Shaping a minibinder to fit a YdhG-like domain

The site on this YdhG-like domain-containing protein from Bacillota posed a problem of mixed chemistry. Tyrosines and methionines offered surface to bury, but acidic and basic side chains lay close by, and covering such groups costs energy unless new partners replace the water they lose.

The target sequence was: MSPIEEYIKNAPKNQQEMLNSMYYLLKNELCDANEKISYGMPTFYLDENIVHFAGMKNHLGFYPTPGPIAEFSIQLKDYKTSKGAIQFPYDQKLPEDLIKSIITFRKQEILNGKSSD

The starting minibinder, 88 residues long, was: MRRVLLSNSDLREMAEAEAIKNGETSPHVMFQLKLPGGIKILLTFDLKENKLVDVEVYREADQDELPVTVTKEGNKVTIDYIDPLLDQ

Here is the predicted structure of the unmutated complex.
Amino acid sequence: MSPIEEYIKNAPKNQQEMLNSMYYLLKNELCDANEKISYGMPTFYLDENIVHFAGMKNHLGFYPTPGPIAEFSIQLKDYKTSKGAIQFPYDQKLPEDLIKSIITFRKQEILNGKSSD
Amino acid sequence: MRRVLLSNSDLREMAEAEAIKNGETSPHVMFQLKLPGGIKILLTFDLKENKLVDVEVYREADQDELPVTVTKEGNKVTIDYIDPLLDQ
Repeated sequence: MSPIEEYIKNAPKNQQEMLNSMYYLLKNELCDANEKISYGMPTFYLDENIVHFAGMKNHLGFYPTPGPIAEFSIQLKDYKTSKGAIQFPYDQKLPEDLIKSIITFRKQEILNGKSSD
Repeated sequence: MRRVLLSNSDLREMAEAEAIKNGETSPHVMFQLKLPGGIKILLTFDLKENKLVDVEVYREADQDELPVTVTKEGNKVTIDYIDPLLDQ
């Protein structure tokens, strides 16, 4: 059992559906990445951390780093955000196509960082 | 209202230590501070720009988000938060 699966199993039951939805979305989009708990949160990484997520009282917190959030600010206007976090309320479906776009941008961000100093 | 006073240089040192602990190579490093009263602060520090870029405050018992205001003046960082159960 992966550490992320254990995290979700121990989460409050009302959070588990969305946590599982995010987990399998990320697992599919980041199929070459490894899984760990970092900063107390489910984390996907390959050489470096790609994204994190966590179950909060009223929302799933998604942490793709500040770059993607700034890039997608227009598409994120209906969600509560900070510079480093996006909040997905449990009473709504995850915006899967938007999340996939964010992940694609984050992957490109990491590749560009490796090609620079 | 509750207040935490930090310095940007201390935050950078915490972020550097946390990056080493987690094998983080990205300039954006997350870390947590646990405060008395069951309060957790989740911080994101940018090592490249040398500045705090995000702060969230949660009650540890239920992960309820608390209102927060961050003020930066030079090397001084002030984090003010409200716990509605205690500060009303």

All structures and binding outcomes here were computed, and none was tested by experiment. Each round edited the current lead, meaning the best binder so far, and was judged against it.

Round 1 made the edits D54->S and Q63->Y, and predicted binding was weaker. Binder D54, on strand 4, had hydrogen-bonded to target S82 and the G84 backbone, whereas serine made neither bond. On strand 5, tyrosine kept glutamine's contacts with target M56 and K57, so the lost aspartate seemed the likelier cause.

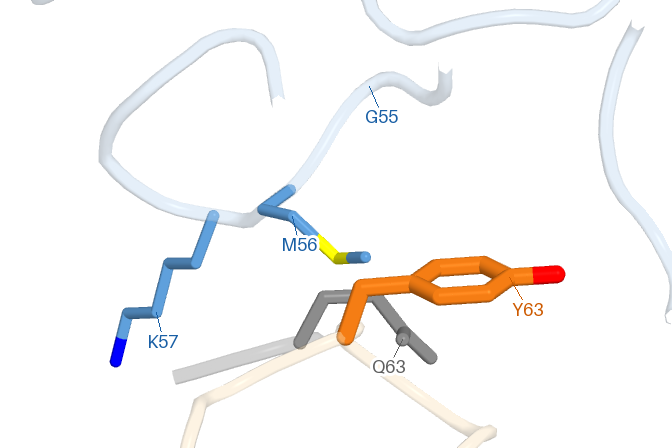
Q63->Y is shown near target G55, M56 and K57, with the old side chain gray, the new one orange and the target's residues blue. Throughout, dashed lines are the polar contacts of just the one model drawn; the description keeps to bonds found in a majority of the models.

In round 2, E24->Q and Y58->P left predicted binding far weaker. The loop glutamate had hydrogen-bonded to target Y39 and N49, and the tyrosine had rested against target M56. The variant could not be placed reliably. Proline, lacking a backbone NH, may have disrupted strand 4.

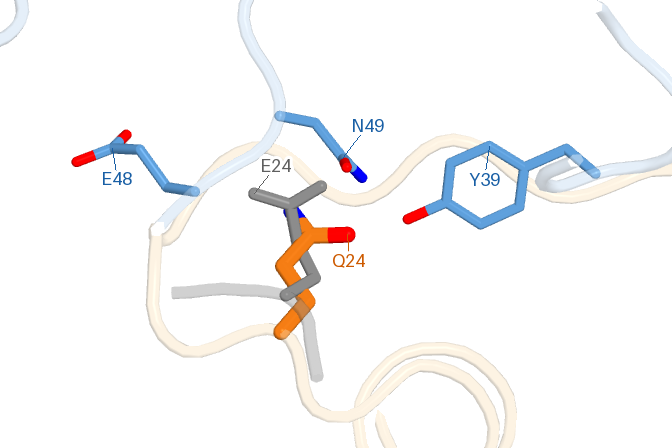
E24->Q is overlaid on the earlier pose beside target Y39, E48 and N49.

Round 3 combined M30->H with V53->W and gave much weaker predicted binding. From strand 2, binder M30 had nestled among target Y39, M41, H52 and Y63, and histidine lost the H52 contact. Tryptophan added packing against target P66 and K83. A rigid, polar ring may have fitted less well than flexible methionine, although the tryptophan's bulk could also have hurt.

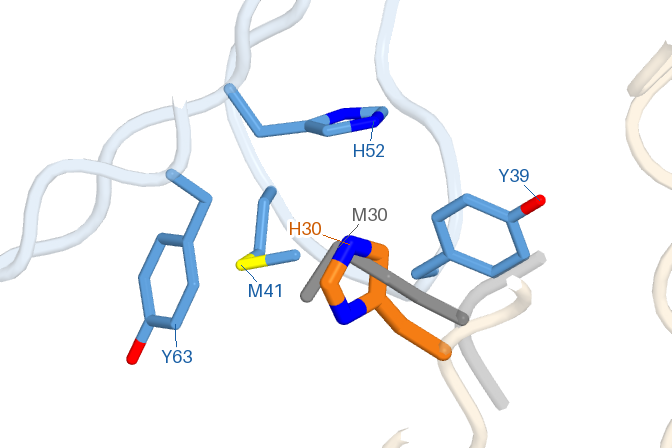
M30->H is shown among target Y39, M41, H52 and Y63.

With E18->Q and E65->Y in round 4, predicted binding weakened. On helix 1, glutamine lay against target Y39 as glutamate had. On strand 5, tyrosine exchanged a hydrogen bond to target Q87 for packing against target H59. Either that exchange or the removal of negative charge could have been responsible.

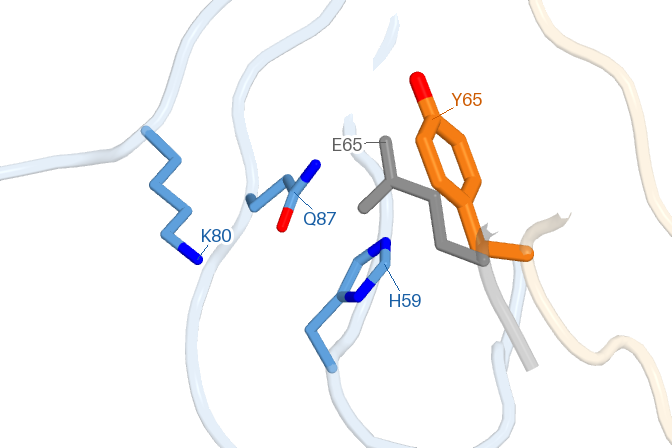
E65->Y is shown beside target H59, K80 and Q87.

Round 5 introduced M30->S and Q32->T, making predicted binding far weaker. No dependable pose emerged. Both edits shortened side chains on strand 2: serine probably could not fill methionine's largely aromatic pocket, and threonine may have fallen short of the target Y39 backbone, glutamine's hydrogen-bond partner.

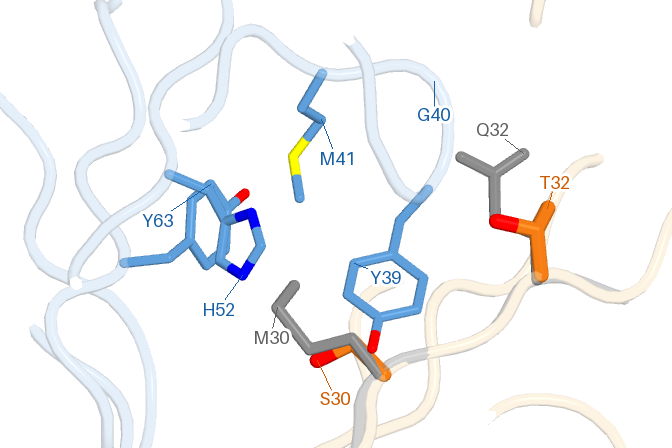
M30->S and Q32->T are overlaid on the earlier pose near target Y39, M41, H52 and Y63.

E18->L and E56->K, in round 6, greatly weakened predicted binding. The glutamates had contacted target Y39 and Y63 respectively, and the variant's position was uncertain. Lysine cannot accept a hydrogen bond from target Y63 as glutamate can, and it brought positive charge toward a lysine-rich surface, which may explain part of the loss.

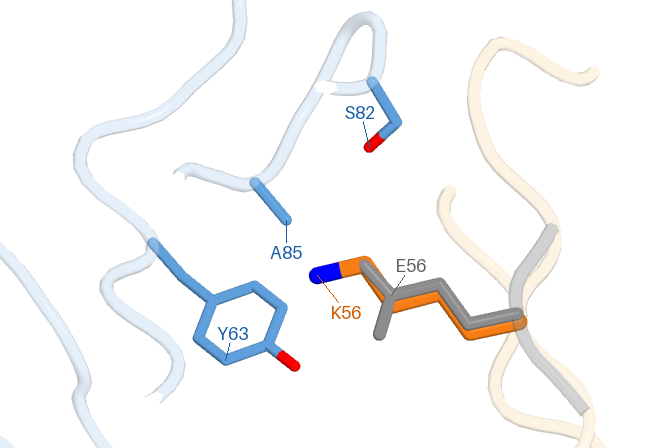
E56->K is overlaid on the earlier pose near target Y63, S82 and A85.

Round 7 paired N22->S with E65->K, and predicted binding was stronger. Serine on helix 1 only grazed the target, as asparagine had, while lysine gave up the bond to target Q87 and lay against target H59. Elsewhere, binder E24 gained a salt bridge to target R106, and binder M30 lost contact with target M41. The bridge may have helped, but neither edit could be credited alone. This variant became the current lead.

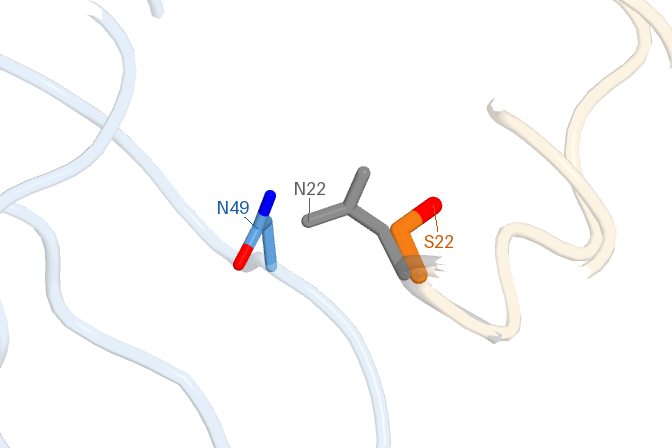
N22->S is shown near target N49, with the old binder overlaid on the new pose.

In round 8, E56->I and K65->E left predicted binding about the same. Isoleucine kept the packing against target Y63 without the hydrogen bond, while the restored glutamate hydrogen-bonded to target H59. Binder E56's bond therefore appeared dispensable, unless the two edits offset each other. Neither was kept.

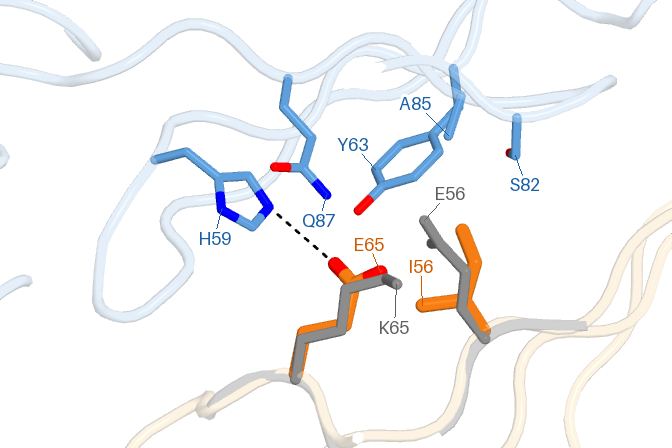
E56->I and K65->E are shown with target H59, Y63, S82 and Q87.

Round 9 tried E24->N and D54->N, and predicted binding became far weaker. Binder E24 had paired with target R106, and binder D54 had bonded to target S82 and G84. No trustworthy pose was found, but neutral asparagine cannot form a salt bridge and accepts hydrogen bonds less strongly than a carboxylate, so both sites plausibly suffered.

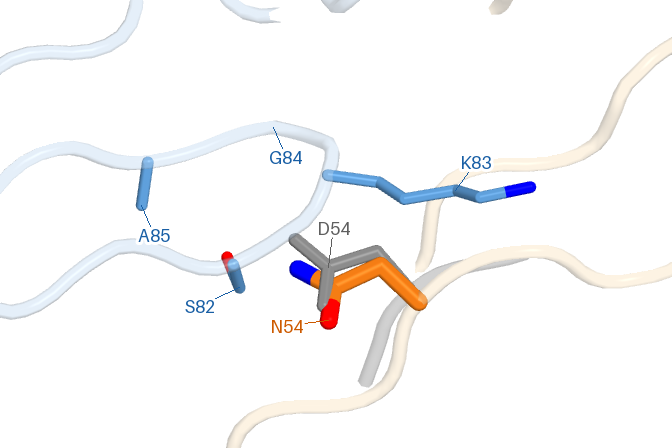
D54->N is overlaid on the earlier pose beside target S82, K83, G84 and A85.

After S22->N and S26->T in round 10, predicted binding grew stronger. The restored asparagine now hydrogen-bonded to target Y39. Binder S26, in the loop, had lacked a steady partner, but threonine hydrogen-bonded to target R106 and packed against E109 and I110 on the same target helix. Its extra methyl group probably suited this partly nonpolar patch, though its effect was not isolated. Binder T25 also reached target K114, while binder E24 lost its salt bridge. Both edits joined K65 in the current lead.

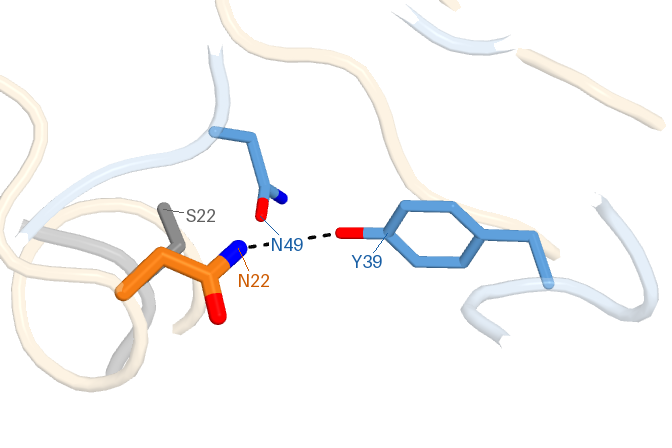
S22->N is shown beside target Y39 and N49.

Round 11 brought E24->L and V53->E, with weaker predicted binding. Leucine replaced a like-charge approach to target E48 with packing, and the new glutamate formed a salt bridge with target K83. Both looked favorable locally. However, binder K51 now lay near the similarly charged target K83, and binder N22 lost its bond to target Y39, which may have outweighed the gains.

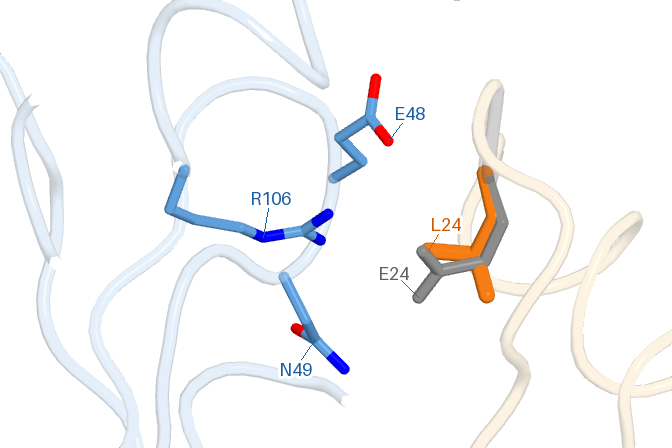
E24->L is shown near target E48, N49 and R106.

E24->V and V53->D followed in round 12 and weakened predicted binding. Valine scarcely reached target E48, and aspartate touched target K83 without a salt bridge. Binder K51 again approached that lysine, while binder D54 lost its packing against it. Together, rounds 11 and 12 suggested that a nonpolar residue at binder position 24, an acid at 53, or both were unfavorable.

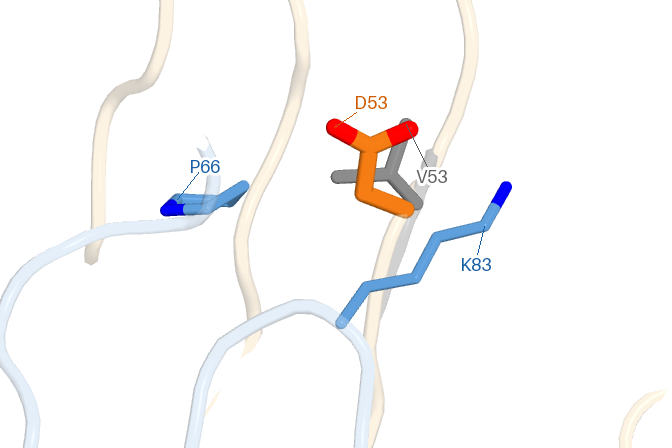
V53->D is shown beside target P66 and K83.

Round 13 tested K40->Y and Y58->I, and predicted binding was essentially unchanged. Binder K40, on strand 3, had hydrogen-bonded to the target Y39 backbone, a role that binder Q32 took over. Isoleucine lost tyrosine's bond to target Y63 but still covered target M56, suggesting that packing was the main job at position 58. The current lead was retained.

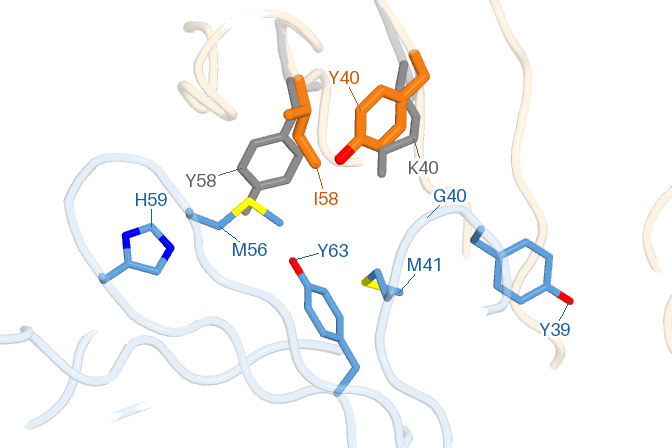
Y58->I and K40->Y are shown with target Y39, M41, M56 and Y63.

In round 14, T25->Y and T26->Y made predicted binding much weaker. Binder T25 had hydrogen-bonded to target E48 and touched target G113 and K114, while binder T26 had engaged target R106, E109 and I110. Tyrosine found no lasting contact at 25 and only glancing ones at 26. The rings were probably too large for this closely fitted loop.

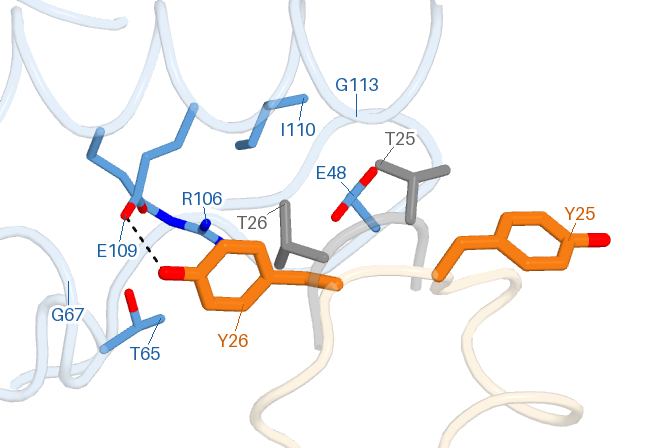
T25->Y and T26->Y are shown near target E48, R106, E109, I110 and G113.

Round 15 combined E24->Y and Q63->L, and predicted binding was far weaker. The variant had no reliable placement, and the old contacts did not explain the size of the loss. Binder E24 had merely sat near target E48, and leucine could in principle have kept glutamine's packing against target M56 and backbone bond to target K57.

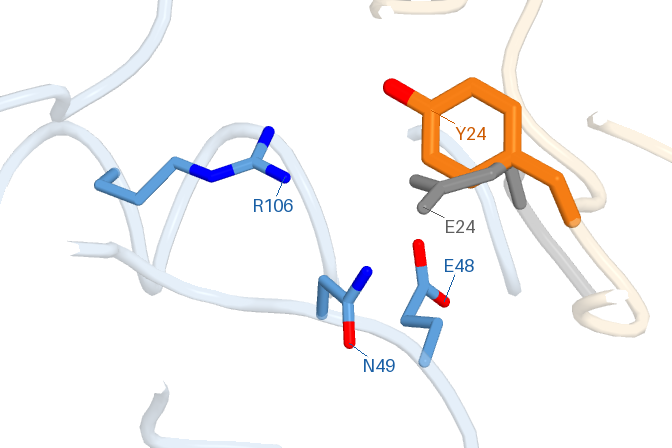
E24->Y is overlaid on the earlier pose near target E48, N49 and R106.

With D54->Q and E56->Y in round 16, predicted binding weakened sharply. No credible pose was obtained. Glutamine, longer than aspartate and neutral, probably fitted the target S82 and G84 loop poorly, and the new tyrosine may have crowded target Y63, the glutamate's former partner.

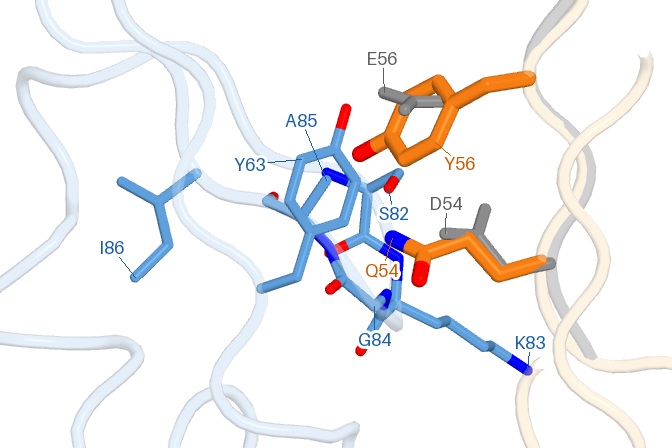
D54->Q and E56->Y are overlaid on the earlier pose beside target Y63, S82, K83 and G84.

The best design overall was the lead from round 10. It differed from the start only by S26->T and E65->K, yet its predicted binding was far stronger and its interface was modelled with confidence. Binder K65 had no steady target contact in that model, so its contribution remained unclear.

Its sequence was: MRRVLLSNSDLREMAEAEAIKNGETTPHVMFQLKLPGGIKILLTFDLKENKLVDVEVYREADQDKLPVTVTKEGNKVTIDYIDPLLDQ

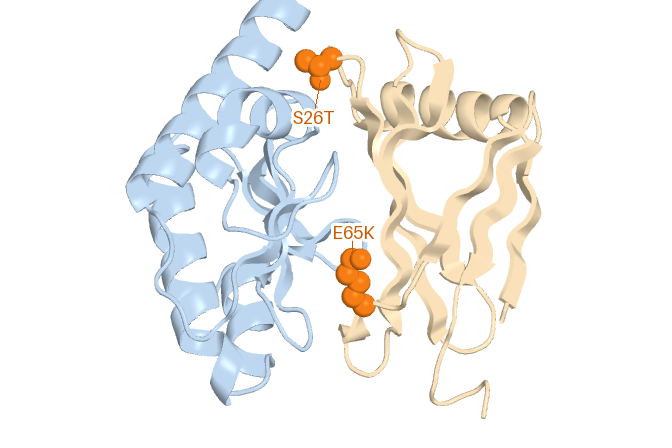
The final complex is shown with the target pale blue, the binder pale orange and the side chains that differ from the start as orange spheres.

For this target, the predictions favored a nonpolar center bordered by short hydrogen-bonding side chains. Binder M30 and L42 covered target M41 and Y63, while binder E18, N22, Q32 and K40 surrounded target Y39. At one edge, binder D54 bonded to target S82 and G84. At another, binder T25 and T26 fitted against target E48 and the R106 helix. Binder D62 and D64 paired with target K57, though neither was varied. Binder positions 56 and 58 appeared mainly to need packing, since each tolerated isoleucine in a paired edit.

Because edits came in pairs, the cautions were inferences. The predictions favored keeping binder E24 despite its acidic neighbor on the target, along with methionine at 30 and aspartate at 54. They disfavored variants with large rings at binder positions 24 to 26, an acid or tryptophan at 53, lysine or tyrosine at 56, or proline at 58.